The target is the bacterial flagellar secretion chaperone FliS.

Target sequence: MFGGFGNRAAAYAKVSVETGVNTADPHKLILMLFDGALLQVRTAGIAIGNQDIPGKGTAISKAIEIIINGLKVSLDMNAGGELAQRLAALYDYMSERLLYANLHNSQPALDEVAGLLATLREAWAEIRSQVQPSAA

Starting nanobody, numbered sequentially along the chain: QVQLVESGGGMVQPGGSLRLSCAASGFMFDLYGMSWVRRAPGKGPEWVSTIWGLDDDTDYADSVKGRFTISRDNAKNTLYLQMNSLKPEDTALYYCAKHKNLLSPVLDYWGQGTQVTVSS

Here is the predicted structure of the unmutated complex.
Amino acid sequence: MFGGFGNRAAAYAKVSVETGVNTADPHKLILMLFDGALLQVRTAGIAIGNQDIPGKGTAISKAIEIIINGLKVSLDMNAGGELAQRLAALYDYMSERLLYANLHNSQPALDEVAGLLATLREAWAEIRSQVQPSAA
Amino acid sequence: QVQLVESGGGMVQPGGSLRLSCAASGFMFDLYGMSWVRRAPGKGPEWVSTIWGLDDDTDYADSVKGRFTISRDNAKNTLYLQMNSLKPEDTALYYCAKHKNLLSPVLDYWGQGTQVTVSS
Repeated sequence: MFGGFGNRAAAYAKVSVETGVNTADPHKLILMLFDGALLQVRTAGIAIGNQDIPGKGTAISKAIEIIINGLKVSLDMNAGGELAQRLAALYDYMSERLLYANLHNSQPALDEVAGLLATLREAWAEIRSQVQPSAA
Repeated sequence: QVQLVESGGGMVQPGGSLRLSCAASGFMFDLYGMSWVRRAPGKGPEWVSTIWGLDDDTDYADSVKGRFTISRDNAKNTLYLQMNSLKPEDTALYYCAKHKNLLSPVLDYWGQGTQVTVSS
């Protein structure tokens, strides 16, 4: 090897290949993330009831991943200011409550997060008619 | 630690078929989008296909639509690219790549690539 491949790994990660991929409707994508997170929180509750510790851990980890690496990251590009900061803090709070639920097998903590996600989902769904179509 | 290892490349005559595989580890495979990107001799990277996380919806470059099929097996953490009706212009080093987050097609990790050569 002539060298240089190690230094190029980071450059390949930033190659602008995204221009060939059309993003699906952003509003629909956010709804899918809310629904996915709700499913995982519900799955965790069922797993606790069945004493399925691996299933609980997996479901909670997936819920956190969707909230943090999906819902929270969507805020940085679409909103600024006070609302985005408040939503980011709320998503962080949900993640902390899910970690608590995992450690303590807490149905109340899961129910709290599910309620917050459902409330936000309904609010997001109601602004559907005002959301711009997916842009490239 | 994220690792992506491509395999299944080789030499094939025009009109032939190959199936590429990409073994993935170090992340929650089924939640993230995955892409195939190729680099032909003397050219820059070209996006080939994407499979999105959660719903497994798929997108293809116009140059491969109808000939290539992206899929994955979440139980095996393996991404596939079925390549049919291969043409000489499909000759390239093929990489699988992980999307940075659940929404964005920005790629943050790539494999070493597997060579596909289509020639008489």

All structures and effects on binding described here were computed rather than measured.

## Trial 1: position 102

Changing L to I at position 102, in the binder's CDR3, was predicted to diminish binding. The leucine had rested against target L33, I66 and N69, with a backbone hydrogen bond to N69. The variant could not be placed reliably, but isoleucine branches closer to the backbone and may have fitted this spot poorly. The starting sequence remained the working design.

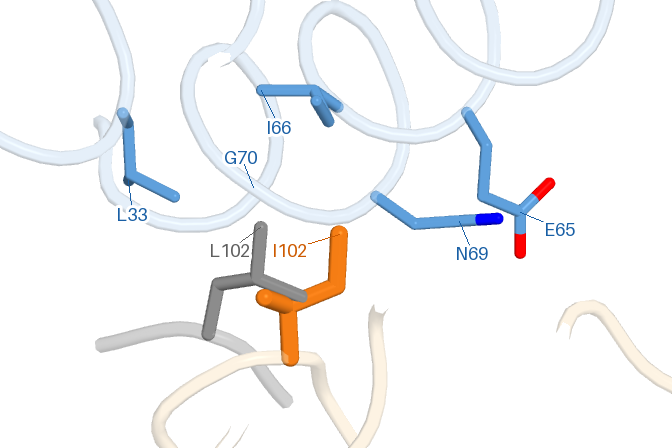
L to I at position 102, with the old side chain gray, the new one orange, and target L33, E65, I66, N69 and G70 blue. In every panel, a dashed line is a polar contact in that particular model; a bond that most other predictions lack is treated as absent in the text.

## Trial 2: position 30

With D to Q at position 30, in CDR1, predicted affinity decreased sharply. The aspartate had formed a salt bridge with target K62, which neutral glutamine cannot do. Losing the charge is a plausible cause, although the variant's modelled position was uncertain.

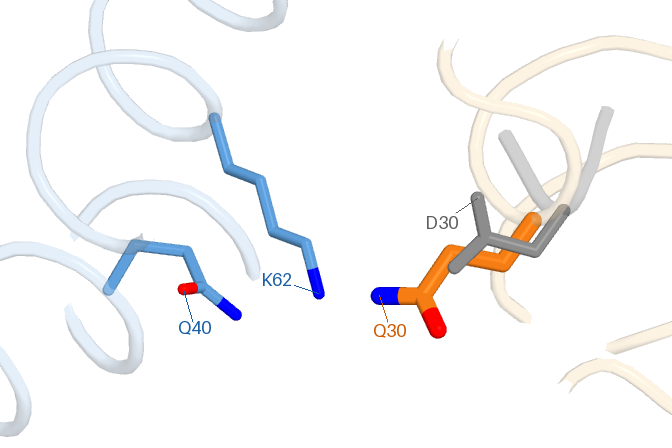
D to Q at position 30, with target Q40 and K62.

## Trial 3: position 103

The CDR3 substitution L to Y at position 103 was predicted to boost binding greatly, and it entered the working design. Leucine had lain against target L29, L33 and S74. Tyrosine kept L29 and S74 and exchanged L33 for I30 as the binder shifted. The larger ring may have fitted this mostly hydrophobic helical surface better.

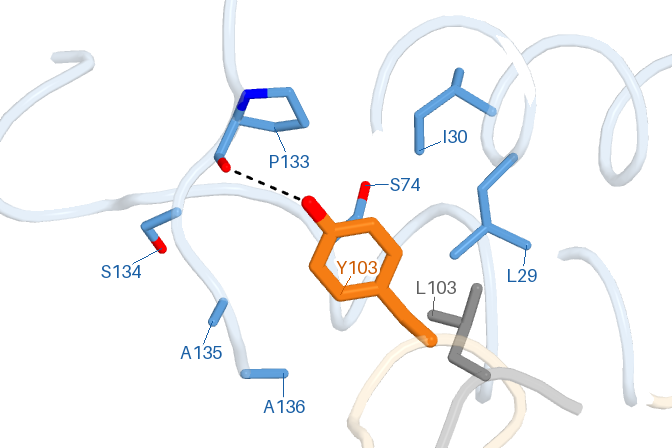
L to Y at position 103, with target L29, I30, S74 and P133 through A136.

## Trial 4: position 101

N to Y at position 101, in CDR3, came out far behind in the prediction. Tyrosine met target V73 as asparagine had, but the binder moved, and its Y103 picked up target L33. Making room for the ring may have cost more than that contact returned.

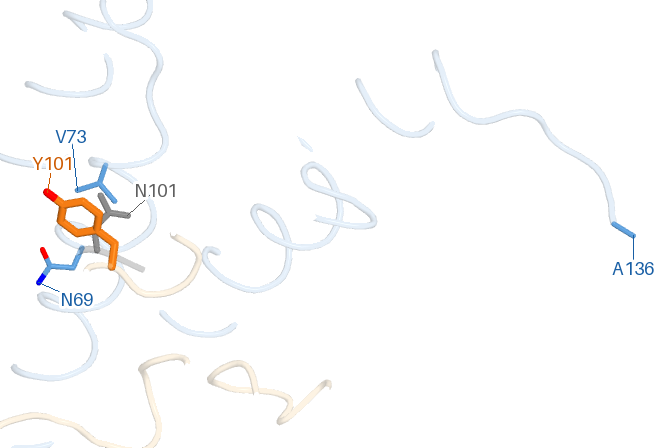
N to Y at position 101, with target N69, V73 and A136.

## Trial 5: positions 31 and 103

This trial paired L to F at position 31 in CDR1 with Y to F at position 103 in CDR3, and predicted affinity decreased steeply. Binder L31 had nestled against target K62, E65 and I66, and binder Y103 against target L29, I30 and S74. No dependable model of the complex emerged. Added bulk at 31, the missing hydroxyl at 103, or both could have been responsible.

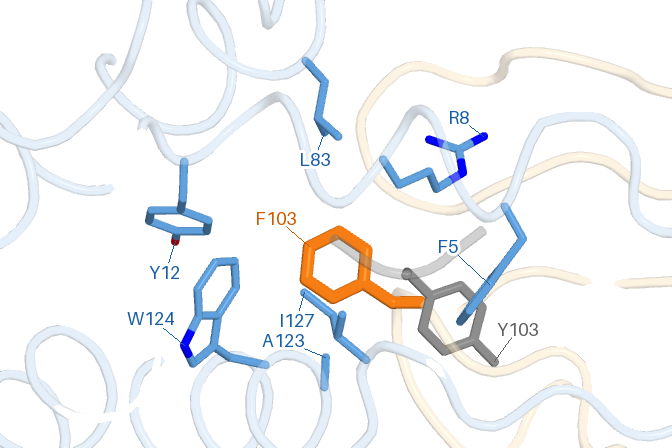
Y to F at position 103, with target residues including F5, Y12, L83 and W124.

## Trial 6: position 101

Changing N to S at position 101 was predicted to diminish binding greatly. Whereas asparagine had packed against target V73, serine only grazed target N69 and V73, and the binder shifted. Serine is also polar, but was perhaps too short to fill this CDR3 site.

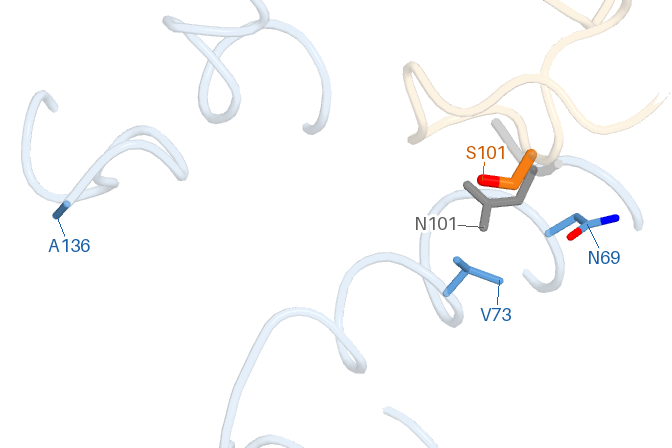
N to S at position 101, with target N69, V73 and A136.

## Trial 7: positions 30 and 54

Together, D to M at position 30 in CDR1 and L to Y at position 54 in CDR2 came out far behind in the prediction. Methionine removed the charge that had paired with target K62, while tyrosine put a larger group where leucine had met target M32 and L33. The variant had no trustworthy placement. The lost charge echoed trial 2, so the tyrosine's own effect remained unknown.

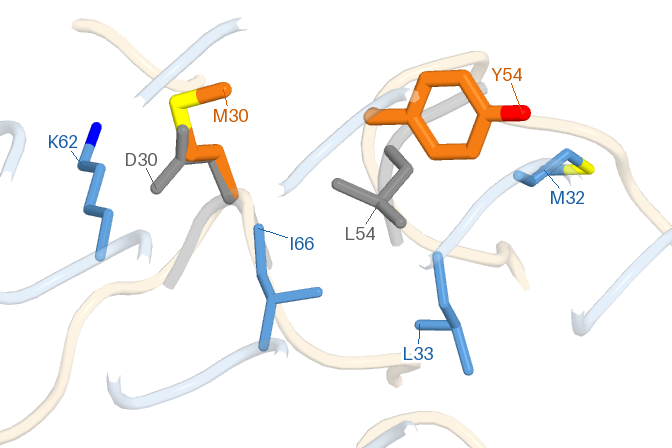
D to M at position 30 and L to Y at position 54, laid onto the earlier design's pose, with target M32, L33, K62 and I66.

## Trial 8: position 103

Made alone, Y to F at position 103 caused a large decrease in predicted affinity. The CDR3 tyrosine had contacted target L29, I30 and S74, and without its hydroxyl the binder could not be positioned with confidence. An aromatic ring alone was apparently insufficient, though the contacts showed no hydrogen bond that would explain the hydroxyl's value.

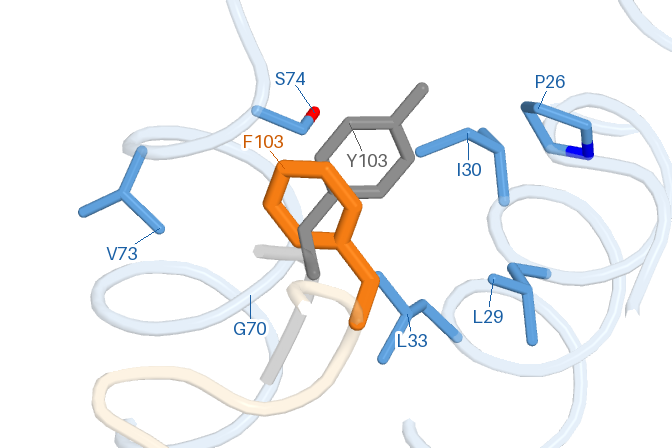
Y to F at position 103, with target residues including L29, I30, L33 and S74.

## Trial 9: position 28

In CDR1, M to N at position 28 was predicted to diminish binding substantially. Methionine had stretched along target S61, K62 and E65, whereas asparagine kept only E65, to which it hydrogen-bonded. The binder shifted, gaining a salt bridge from its D57 to target K28 but losing the backbone hydrogen bond from its L102 to target N69. The new polar contacts seemingly did not make up for these losses.

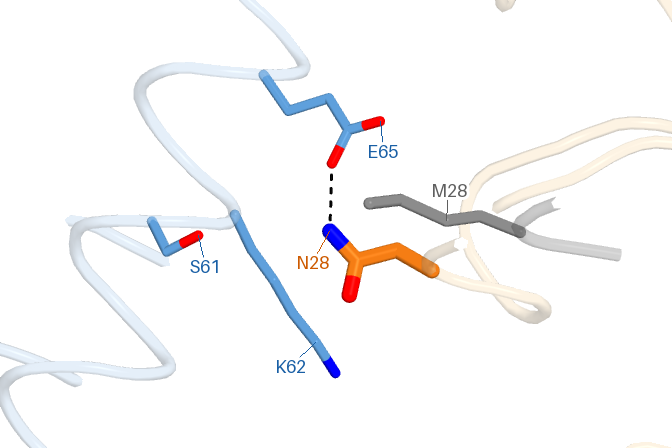
M to N at position 28, with target S61, K62 and E65.

## Trial 10: positions 32 and 105

Combining Y to R at position 32 in CDR1 with P to N at position 105 in CDR3 decreased predicted affinity sharply. The tyrosine had packed against target E65 and hydrogen-bonded to it, while the proline had only brushed target V17. Arginine can pair with glutamate, but no reliable structure supported that here. Losing either the ring's packing or proline's rigidity could have mattered.

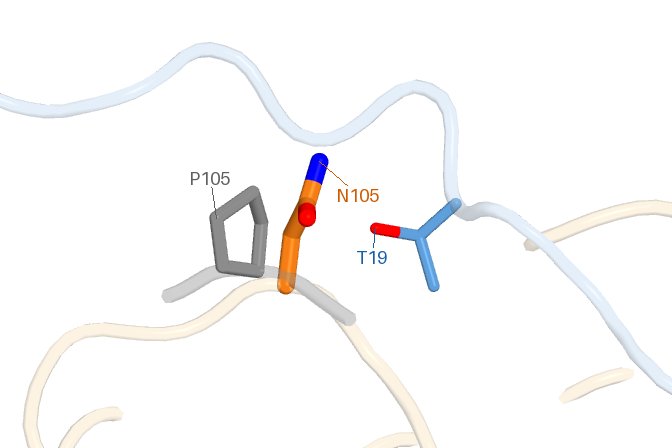
P to N at position 105, with target T19.

## Trial 11: position 31

The variant with L to Q at position 31 came out far behind in the prediction. This CDR1 leucine had sat among target K62, E65 and I66. Isoleucine and the carbon stems of lysine and glutamate offer a nonpolar surface that probably suited an amide poorly, although the variant's placement was too uncertain to confirm this.

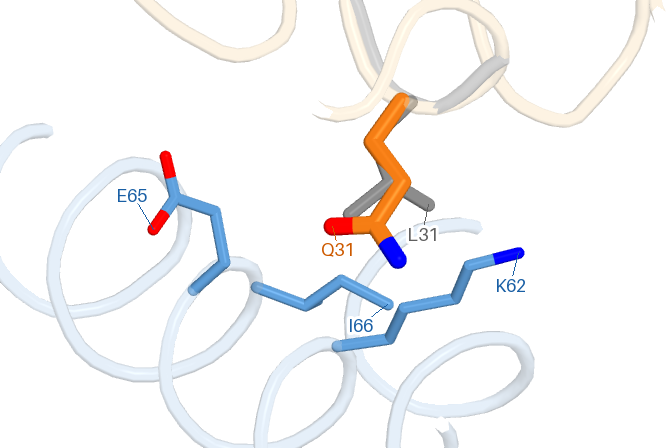
L to Q at position 31, laid onto the earlier design's pose, with target K62, E65 and I66.

## Trial 12: position 106

With V to E at position 106, in CDR3, predicted affinity increased, and the substitution joined Y103 in the working design. Valine had made no consistent contact with the target. Glutamate lightly touched target S16, and binder W52 gained packing against target A24. A charged side chain may have suited this peripheral position better, but such modest contacts did not fully explain the gain.

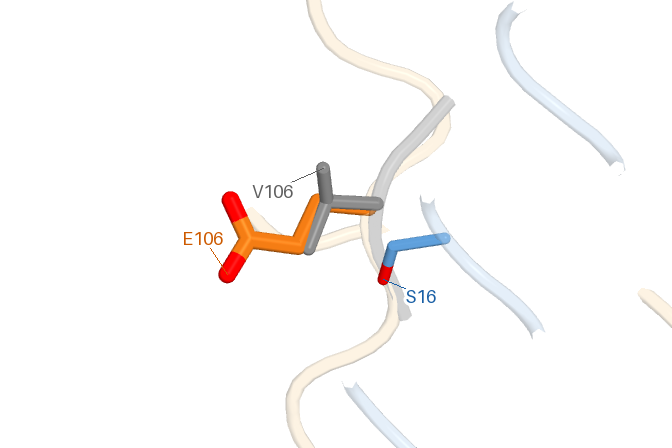
V to E at position 106, with the old binder laid onto the new pose beside target S16.

## Trial 13: positions 101 and 105

Two CDR3 substitutions, N to W at position 101 and P to N at position 105, were jointly predicted to diminish binding greatly. Tryptophan kept target V73 and added N69, while the new asparagine lay against target V21, where proline had only skimmed target T23. However, the binder moved, separating its W52 from target A24, its L102 from target E65 and its Y103 from target I30. The local gains apparently came at the expense of the wider fit.

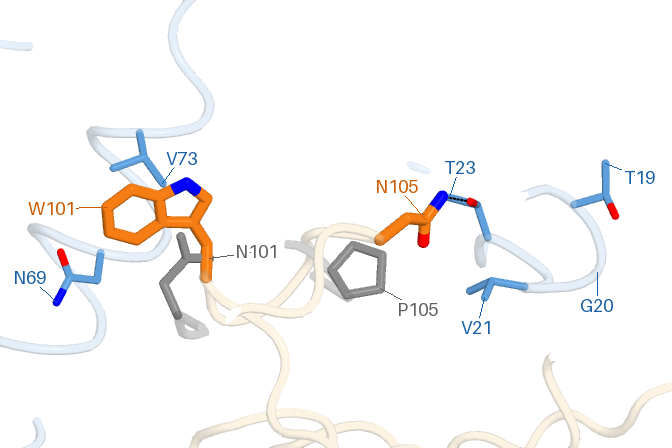
N to W at position 101 and P to N at position 105, with target residues including V21, T23, N69 and V73.

## Trial 14: positions 101 and 106

When N to L at position 101 accompanied E to G at position 106, predicted affinity decreased steeply. The asparagine had leaned on target V73 and the glutamate had grazed target S16, but their replacements could not be located reliably. Losing the amide or loosening CDR3 with glycine could each have contributed.

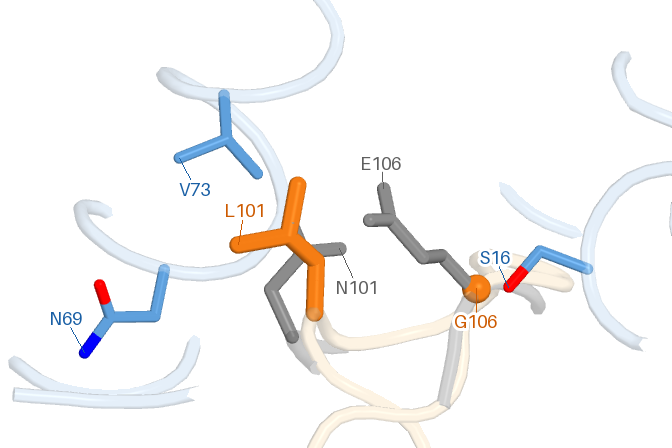
N to L at position 101 and E to G at position 106, laid onto the earlier design's pose, with target S16, N69 and V73.

## Trial 15: positions 52 and 56

The CDR2 pair W to L at position 52 and D to G at position 56 came out ahead in the prediction, and both entered the working design. Tryptophan had packed against target A24, whereas leucine made only glancing contact with target V21, A24 and L29. Glycine brushed target M32, where aspartate had had no stable partner. The binder shifted, and its D55 and L102 lost their packing against target M32 and E65, respectively. These contacts did not account for the gain. Smaller residues may have let the loop settle more comfortably, but neither substitution was tested alone.

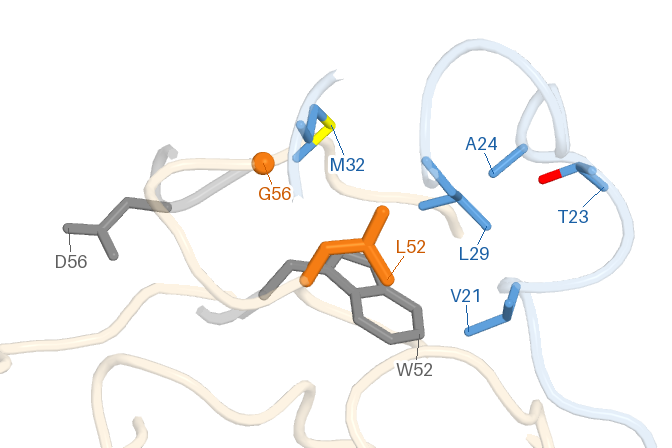
W to L at position 52 and D to G at position 56, with target V21, T23, A24, L29 and M32.

## Trial 16: position 101

N to G at position 101 was predicted to diminish binding severely. Asparagine had by then rested on target N69 and V73, and glycine held neither. The binder moved, and its L102 lost the backbone hydrogen bond to target N69. Binder Y103 slid from target I30 and S74 to M32 and L33, while binder W110 gained target Y12. Since both larger and smaller replacements had fallen behind, asparagine's particular size and polarity may have helped keep CDR3 aligned.

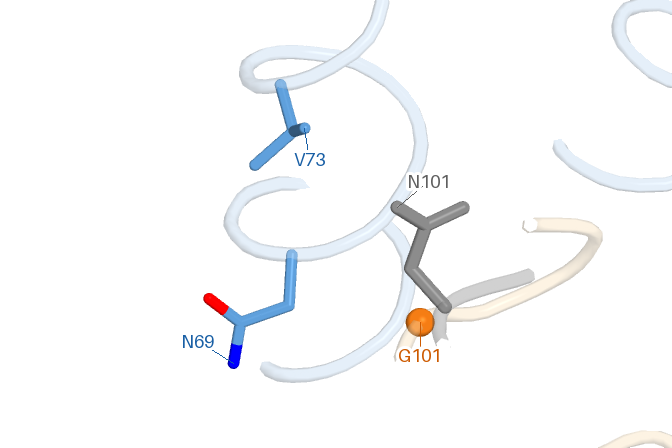
N to G at position 101, with target N69 and V73.

## Trial 17: position 103

After Y to Q at position 103, in CDR3, predicted affinity decreased greatly. Glutamine retained target L29 and S74 but lost I30. Taken with the leucine and phenylalanine results, this suggested that the site favored a broad ring and a polar tip together.

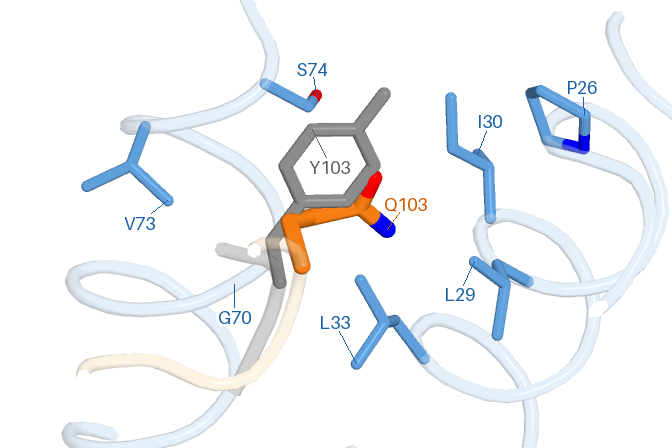
Y to Q at position 103, with target residues including L29, I30, L33 and S74.

## The resulting design

The best design came from trial 15 and finished far ahead of the start in the prediction, with a confidently modelled interface. It carried W to L at position 52, D to G at position 56, L to Y at position 103 and V to E at position 106.

Final sequence: QVQLVESGGGMVQPGGSLRLSCAASGFMFDLYGMSWVRRAPGKGPEWVSTILGLDGDTDYADSVKGRFTISRDNAKNTLYLQMNSLKPEDTALYYCAKHKNLYSPELDYWGQGTQVTVSS

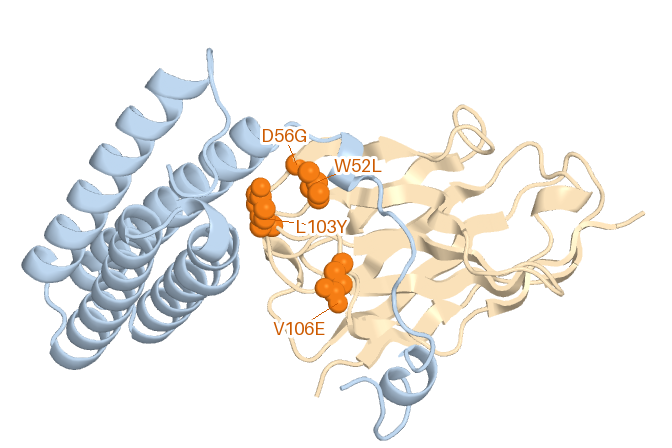
The whole final complex, with the target pale blue, the binder pale orange, and side chains that differ from the start as orange spheres.

## What FliS wants from a binder

In CDR3, the predictions favored tyrosine at 103 against target L29, I30 and S74, the source of the largest gain. Beside it they favored leucine at 102, packed against target L33 and I66 with its backbone bonded to target N69, and asparagine at 101 against target N69 and V73.

In CDR1, they favored the original residues along the target helix from S61 to I66: a long nonpolar methionine at 28, an acidic residue at 30 for target K62, and leucine at 31. Binder Y32 hydrogen-bonded to target E65, and binder L54 and P105 covered hydrophobic patches, but these were changed only in pairs. Framework residues V37, P45, W47 and W110 met the target's N-terminal region and went untested.

The predictions left room for change at lightly engaged positions, favoring glutamate at 106 and the combination of leucine at 52 with glycine at 56. They argued against neutralizing binder D30, putting polar amides at 28 or 31, replacing binder N101, moving the branch at 102, or stripping the hydroxyl or ring from binder Y103.